# Nanobody substitutions against a cyclic nucleotide-binding domain-containing protein from Bacteriovoracales

Target sequence: MFYINVKPHIKHKTEHTYKRGQIIYNEGDFPQNLYFIESGMIGLFYISESGKETFFRVFGKNDILGHRSFFAEEAYHASTIALSQTSVVRISKEECSRICSENPLLLRDLVKSISKDLGKVELRMAGLLDKSTHKRISESLVFLKLKYPEYVWTRKEIAEYSGSTFETVARVMTILEKNSYIEKDGRDFKILDHEKLISIPPNDLL

Starting nanobody, numbered sequentially along the chain like the target: QVQLVESGGGLVQAGGSLRLSCAASGSISNFVRMGWYRQAPGKQRELVAAIYGSGRLKYADSVKGRFTLSRDNAKNTVYLQMNSLKPEDTAVYYCNVASYDSYWGQGTQVTVSS

This is the structural model for those sequences.
């Protein structure tokens, strides 16, 4: 919602289009711009000291991007990659400051958006410490498919998002299909009953 | 489809130098990070030196000031100049390109004798 409310107030912007696989910004770079997504999808990922890549967030149409580092005046913690053809709008620090000075209620909307994101990240972090792998995979399937229904999620992407492996995701999805919680459709899948899928105790997925 | 081939490893006495090369078989249009990792027997693979898509360089503390990463975009090649080598630098060195897909070389052995 923040971008929808900000958009009429933007006077000075640059626009960029990214193809799948192109980098928007890299870990360690210092933010120069605030980004808003007009269309497409961007994944957030971390590269470990051993070189292992882990995808953990996805952003889509009307989302703000890079805002934590931009407002905190800190280097980016992770890199961002276009998952599909993606269009963004970029504004400078000066333009952001002008908009906020002229429209102080937009700051309240921003604080609300950031606070909701913090809560979601906290719940995901707790889940990595406490939830079974089957539970995390089931929840990830629901979130990714409901939020981004047009994107064909690979088992690798689901594994990284859920903190699991390709093999475990494949096995869990087969079990879920046998129990009629999902339906496979070529490379894609469909959620048949997301409430039951979220509510399944992990032990029932053997 | 990108293949990475390392070369330049070998046996060297402590204090010596080696230059590793990593040649890519195809064009790398975008990347998050590319560079060199190493793995000694019984240890985890660790980053040695990397260059980000932005051009920013990163070095492991243990090699800073002794190793220099460079690239030749025209040849699709990344180099690691290793000076003042120590026995602790003995490892298999791997070239890596991290993008949406990750590519790894087969590795080249570097052995530093006392």
């Amino acid at each position: 919602m923040f971008y929808i409310n900000v958009k009429p107030h933007i006077k000075h912007k640059t626009e960029h289009t990214y193809k799948r696989g192109q980098i928007i910004y890299n870990e360690g770079d210092f933010p120069q711009n605030l980004y808003f997504i007009e269309s497409g999808m961007i994944g957030l990922f971390y590269i470990s000291e051993s070189g292992k890549e882990t995808f953990f967030r996805v952003f889509g149409k009307n989302d703000i991007l890079g805002h934590r580092s931009f407002f905190a005046e800190e280097a980016y913690h992770a890199s961002t990659i276009a998952l599909s053809q993606t269009s963004v709008v970029r504004i400078s620090k000066e333009e952001c400051s002008r908009i906020c000075s002229e429209n102080p209620l937009l700051l309240r909307d921003l604080v609300k958006s950031i606070s909701k994101d913090l809560g979601k990240v906290e719940l995901r972090m707790a889940g990595l410490l406490d939830k079974s792998t089957h539970k995390r995979i089931s929840e990830s399937l629901v979130f990714l498919k409901l939020k981004y229904p047009e994107y064909v999620w690979t088992r690798k992407e689901i594994a990284e998002y859920s903190g699991s492996t390709f093999e475990t995701v494949a096995r869990v999805m087969t079990i879920l299909e046998k129990n009629s919680y999902i339906e496979k459709d070529g490379r894609d899948f469909k959620i048949l009953d997301h409430e039951k899928l979220i509510s399944i105790p992990p032990n029932d997925l053997l | 489809q990108v293949q990475l081939v390392e070369s330049g490893g070998g046996l060297v006495q402590a204090g010596g130098s080696l230059r590793l090369s990593c040649a890519a078989s195809g064009s790398i249009s975008n990347f998050v990070r590319m560079g060199w990792y190493r793995q000694a027997p019984g240890k985890q693979r660790e980053l040695v030196a990397a260059i980000y898509g932005s051009g920013r360089l990163k070095y492991a503390d243990s090699v800073k000031g002794r190793f220099t990463l460079s690239r030749d975009n025209a040849k699709n090649t990344v180099y690691l100049q290793m000076n003042s080598l120590k026995p602790e630098d003995t490892a298999v060195y791997y070239c890596n390109v991290a993008s949406y897909d990750s590519y790894w070389g087969q590795g080249t052995q570097v052995t530093v004798s006392s």

Every structure and binding outcome here comes from prediction, with no experimental measurement.

## Tyr52Arg

The first mutant placed arginine at the nanobody's Tyr52, a CDR2 residue that lay against target Asn26 and Glu27. Predicted binding was greatly reduced relative to the starting design, which remained the running best. No reliable bound arrangement emerged. Although arginine can pair with glutamate, its flexible chain was probably a poor substitute for the flat phenol ring.

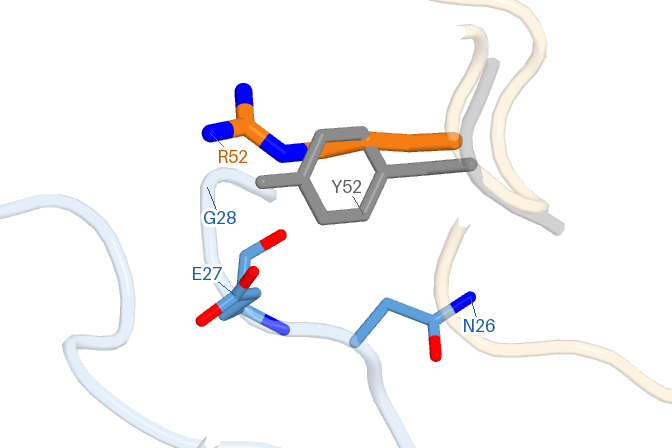
Tyr52Arg near target Asn26, Glu27 and Gly28, with the old side chain in gray, the new one in orange and target residues in blue. Dashes in these pictures mark polar contacts in a single prediction; only those that persist from model to model count as bonds in the text.

## Phe31Val

Phe31, in the nanobody's CDR1, only grazed target Ile23 and Asn26. Replacing it with valine gave a much poorer predicted binder, and the complex could not be modelled with confidence. Such light contacts hardly explained the loss, so the ring may have helped to shape its own loop.

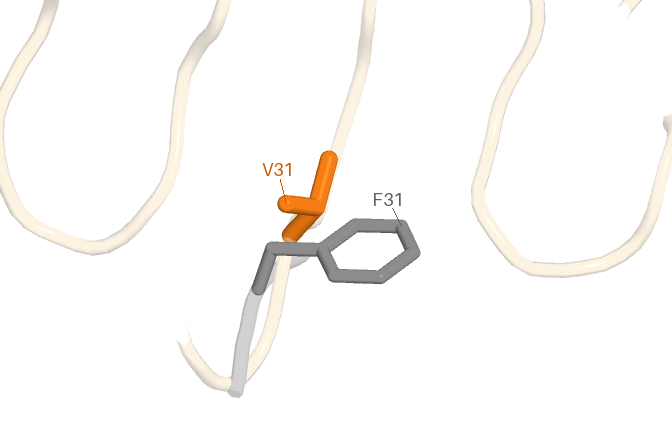
Phe31Val, with no target residue close enough to be drawn.

## Ser54Asn

The nanobody's Ser54, in CDR2, formed a hydrogen bond with target Asp29. The asparagine mutant was superior by the score and became the running best.

Asn54 kept that bond. In CDR1, Asn30 gained a hydrogen bond to the backbone of target Ile23, and the Phe31 backbone gained one to target Asn26. Nanobody Val32 exchanged target Ser79 and Ile81 for Glu27, while Tyr52 left target Asn26. The longer amide may have reached the aspartate while allowing CDR1 to settle more favorably.

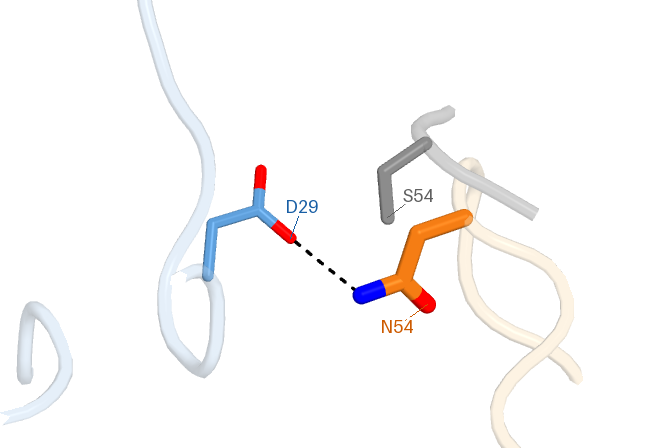
Ser54Asn beside target Asp29.

## Asn54Ile

Isoleucine next replaced the nanobody's new Asn54, the hydrogen-bond partner of target Asp29. The modelled interaction became far weaker, and no dependable pose was found. A hydrocarbon side chain cannot donate a hydrogen bond as serine and asparagine can, and it probably left the carboxylate without a partner at this position.

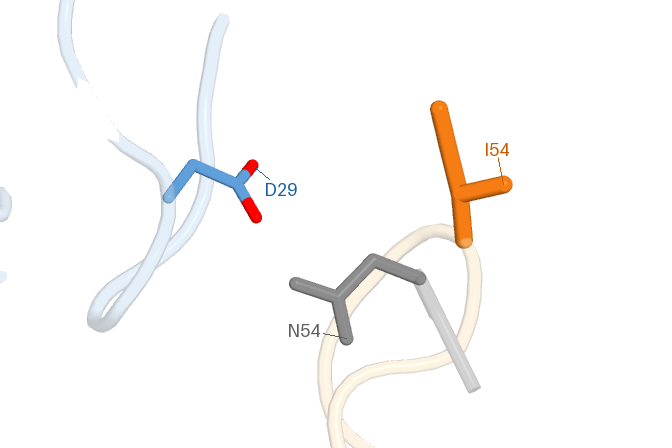
Asn54Ile next to target Asp29.

## Arg33Leu

In the running best, CDR1 residue Arg33 made a salt bridge with target Glu27 and a hydrogen bond to the backbone of target Ser48. With leucine there, predicted binding was essentially unchanged, and the substitution was not kept.

Leu33 rested on target Ile47. In the nanobody framework, Leu47 gained a backbone-to-backbone hydrogen bond with target Glu49, while Lys58 lost its salt bridge to that residue. The new contacts apparently offset the lost charge pairs.

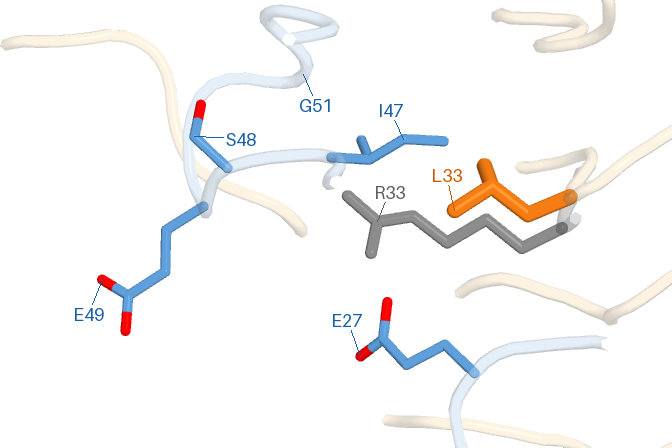
Arg33Leu among target Glu27, Ile47, Ser48, Glu49 and Gly51.

## Phe31Val with Asn54 present

Valine was tried again at nanobody Phe31, whose backbone now formed a hydrogen bond with target Asn26. This mutant was far inferior to the running best by the score.

Val31 had no persistent target contact, and neighboring Val32 lost target Glu27, although nanobody Asn30 gained a bond to the backbone of target Gly21. Losing a backbone bond through a side-chain change suggested that the loop had shifted.

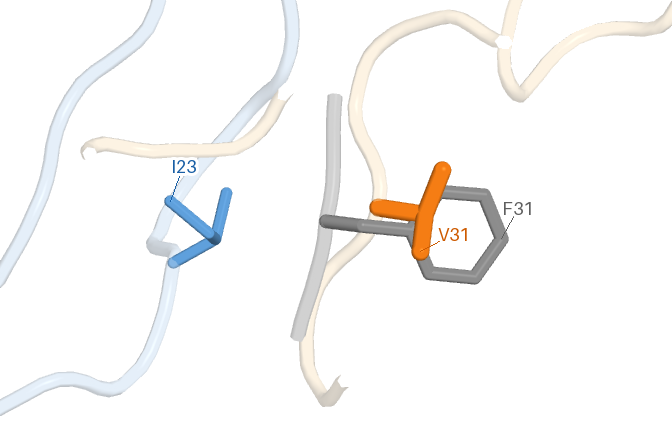
Phe31Val in the Asn54 design, near target Ile23.

## Phe31Ile

The larger isoleucine was then placed at nanobody Phe31, the residue bonded through its backbone to target Asn26. Predicted binding was reduced, though less severely than with valine.

Ile31 also lacked a lasting target contact, and Ser102 in the nanobody's CDR3 lost a hydrogen bond to target Glu53. Valine and isoleucine both branch close to the backbone, and neither seemed to support the loop as phenylalanine did.

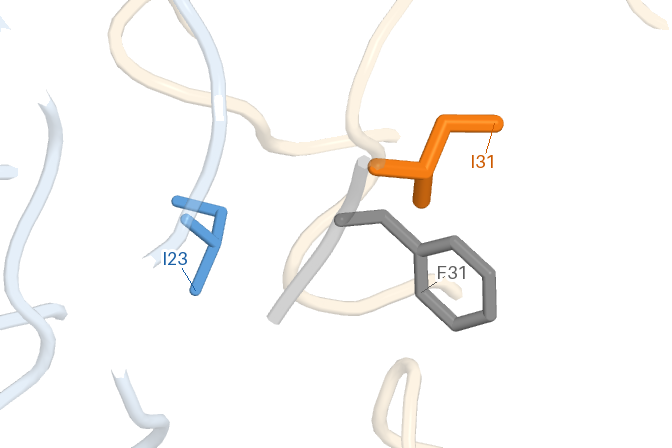
Phe31Ile near target Ile23.

## Ser99Gln

Ser99, in the nanobody's CDR3, lightly brushed target Ile23, Phe45, Ile47 and Glu53. Changing it to glutamine weakened the modelled interaction.

Gln99 made only marginal contact with target Glu53 and Ile81. Despite some new packing elsewhere, CDR1 lost its hydrogen bonds to target Ile23 and Asn26 and its contact with Glu27. The longer side chain may have displaced the adjacent loop.

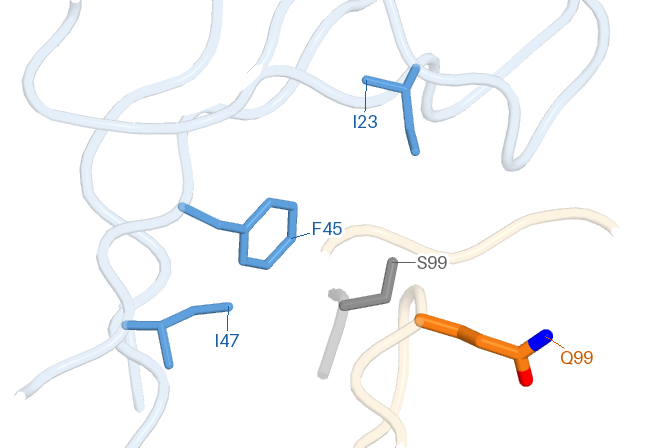
Ser99Gln facing target Ile23, Phe45 and Ile47.

## Ser99Thr

Threonine added just a methyl group to nanobody Ser99, at the edge of target Ile23, Phe45, Ile47 and Glu53. The result was a poorer predicted binder, so serine stayed.

Thr99 scarcely reached target Phe45 and Glu53. Its CDR3 neighbors lost contacts: Ala98 left target Ile47, and Asp101 lost a salt bridge with target Lys156. Together, the two mutants suggested little room for added bulk here.

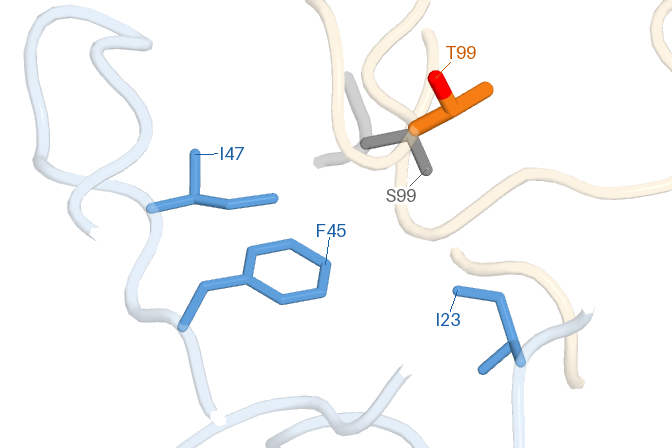
Ser99Thr alongside target Ile23, Phe45 and Ile47.

## Ser102Thr

The nanobody's Ser102, in CDR3, formed hydrogen bonds with target Glu53 through both backbone and side chain. With threonine, predicted binding fell sharply, and no trustworthy complex was obtained. The hydroxyl was retained, but the extra methyl group may have prevented the geometry that both bonds required.

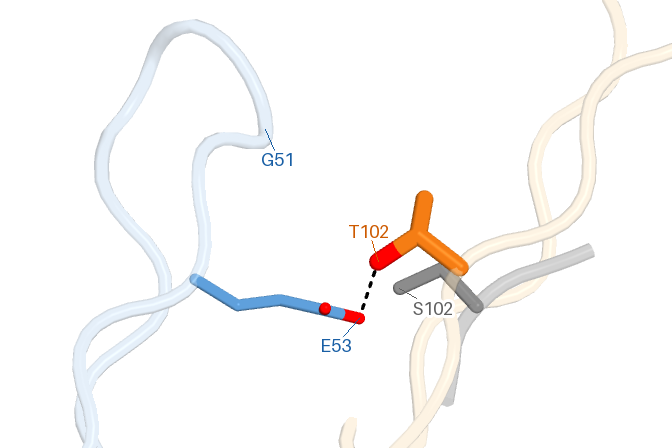
Ser102Thr near target Gly51 and Glu53.

## Tyr100Thr

Tyr100, in the nanobody's CDR3, packed against target Phe45, Phe55, Ile81, Leu83 and Glu157, and also formed a hydrogen bond with Glu157. The threonine mutant was about equal by the score and was not adopted.

Thr100 touched only target Ile81. CDR1 lost its bonds to target Ile23 and Asn26, but picked up packing against target Gly21, Ser79 and Ile81. This rearrangement may have compensated, although the contacts did not fully explain why so large a ring was dispensable.

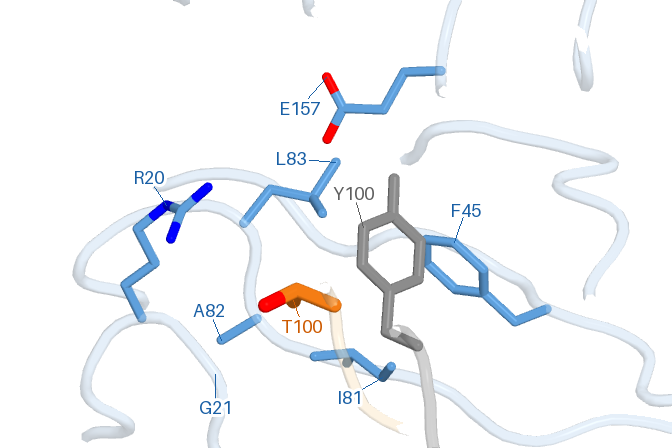
Tyr100Thr with target Arg20, Gly21, Phe45, Ile81, Ala82, Leu83 and Glu157.

## Ala98Leu

Leucine replaced nanobody Ala98, whose methyl group in CDR3 sat against target Ile47. The modelled interaction weakened greatly, leaving no credible pose. Leucine matches isoleucine in chemistry, but the space was probably too tight for it.

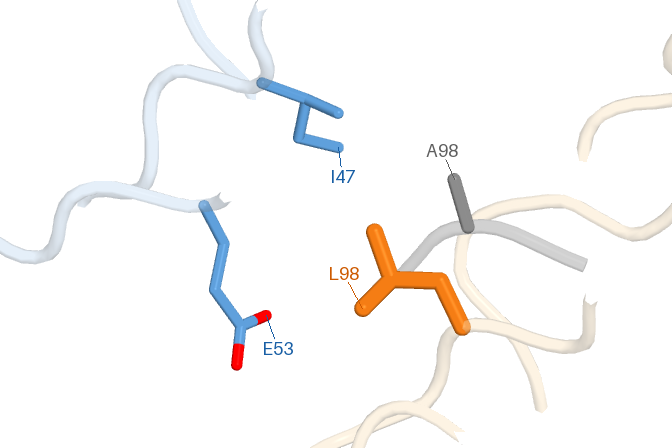
Ala98Leu beside target Ile47 and Glu53.

## Asn30Gln

Asn30, in the nanobody's CDR1, lay against target Gln22 and formed a hydrogen bond with the backbone of target Ile23. Lengthening it to glutamine made no appreciable difference to predicted binding, and asparagine was retained. Gln30 reproduced both contacts, suggesting that this edge accommodated an amide of either length.

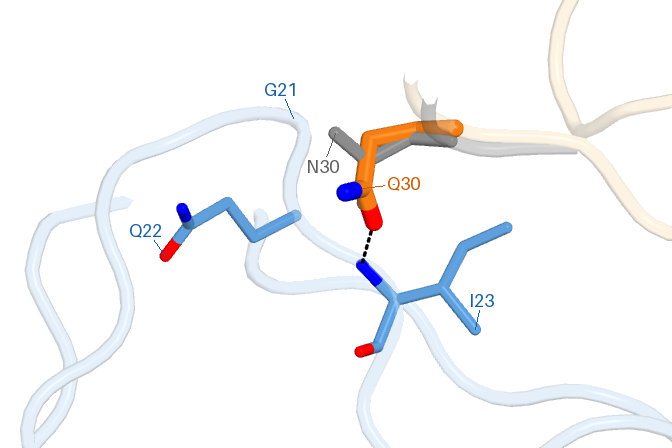
Asn30Gln along target Gly21, Gln22 and Ile23.

## Tyr52Phe

This substitution removed the hydroxyl from nanobody Tyr52, which in the running best packed against target Glu27. The mutant was a far poorer predicted binder.

Phe52 lay against target Asn26 instead. Some contacts appeared elsewhere, but CDR1 lost its bonds to target Ile23 and Asn26 and its packing on Glu27. Since arginine had also fared badly, both ring and hydroxyl seemed to matter, even though the tyrosine had shown no hydrogen bond to the target in this design.

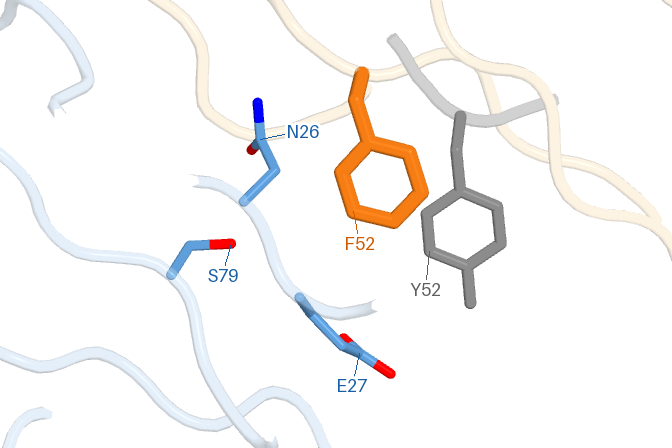
Tyr52Phe near target Asn26, Glu27 and Ser79.

## Arg33Phe

Phenylalanine was introduced at nanobody Arg33, the partner of target Glu27 and the Ser48 backbone. Predicted binding improved, and this mutant, which also carried Asn54, became the running best.

Like leucine, Phe33 packed on target Ile47, and the nanobody traded its Lys58 salt bridge for a Leu47 backbone bond to target Glu49. Nanobody Val32 left target Ile47. In addition, CDR2 gained hydrogen bonds to target Glu27, from Tyr52 and, to its backbone, from Arg56. The broad ring may have filled the space better than leucine while letting CDR2 take over the glutamate.

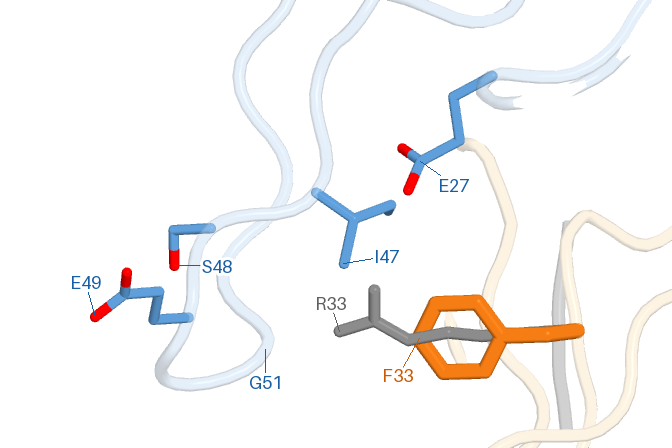
Arg33Phe among target Glu27, Ile47, Ser48, Glu49 and Gly51.

## Tyr100Trp

Tryptophan replaced nanobody Tyr100, which touched target Phe45, Phe55, Ile81 and Leu83 and both packed against and hydrogen-bonded to target Glu157. By the score, the mutant was greatly inferior to the running best.

Trp100 kept all those contacts and added target Gly43, so the contacts did not account for the decline. Strain from the larger ring was one possibility, consistent with the tolerance of the smaller threonine.

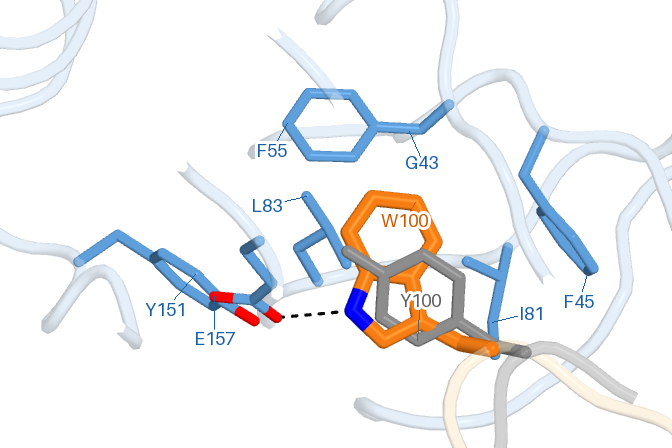
Tyr100Trp with target Gly43, Phe45, Phe55, Ile81, Leu83, Tyr151 and Glu157.

## Asn54Ile with Phe33 present

Isoleucine was tested again at nanobody Asn54, which still formed a hydrogen bond with target Asp29. Predicted binding was much reduced, and the model yielded no convincing pose. Phe33 apparently could not make up for the missing polar partner of the aspartate.

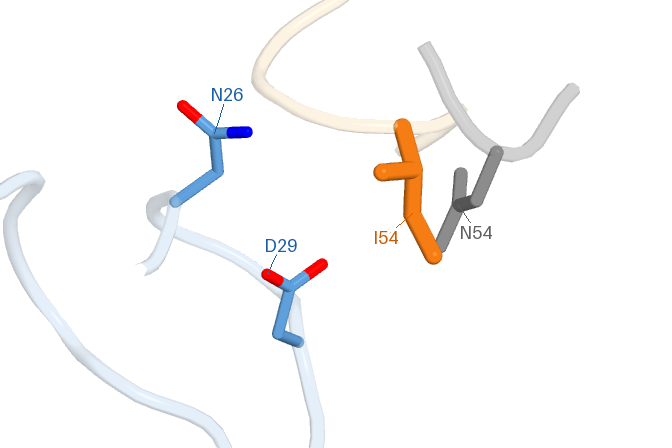
Asn54Ile in the Phe33 design, near target Asn26 and Asp29.

## The final design and what the target favors

The best design overall was Arg33Phe/Ser54Asn. It was a far better predicted binder than the starting nanobody, although its modelled interface was only moderately confident.

Final sequence: QVQLVESGGGLVQAGGSLRLSCAASGSISNFVFMGWYRQAPGKQRELVAAIYGNGRLKYADSVKGRFTLSRDNAKNTVYLQMNSLKPEDTAVYYCNVASYDSYWGQGTQVTVSS

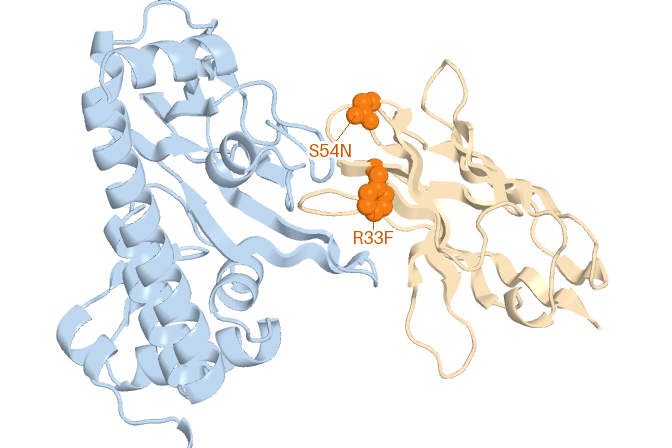
The final complex, with the target in pale blue, the nanobody in pale orange and the side chains that differ from the start as orange spheres.

At the target's acidic loop around Glu27 and Asp29, the predictions favored hydrogen-bond donors on the nanobody: tyrosine at 52 and asparagine at 54, accompanied by the Arg56 salt bridge to Asp29. Against target Ile47, they favored phenylalanine at 33 and a small alanine at 98. They also favored Phe31, apparently for loop shape, and serines at 99 and 102, the latter bonded to target Glu53.

Nanobody Asp101 paired with target Lys156, and framework residues Tyr37, Arg45, Leu47 and Trp104 met the target's Glu49 to Gly51 segment, but these positions were not varied. Position 30 accepted either amide, and Tyr100 could give way to threonine despite its extensive contacts.

The predictions argued against valine or isoleucine at 31, arginine or phenylalanine at 52, isoleucine at 54, and larger side chains at 98, 99, 100 or 102. Overall, they favored polar partners for the target's carboxylates, an aromatic ring from CDR1 against its Ile47, and no added bulk in CDR3.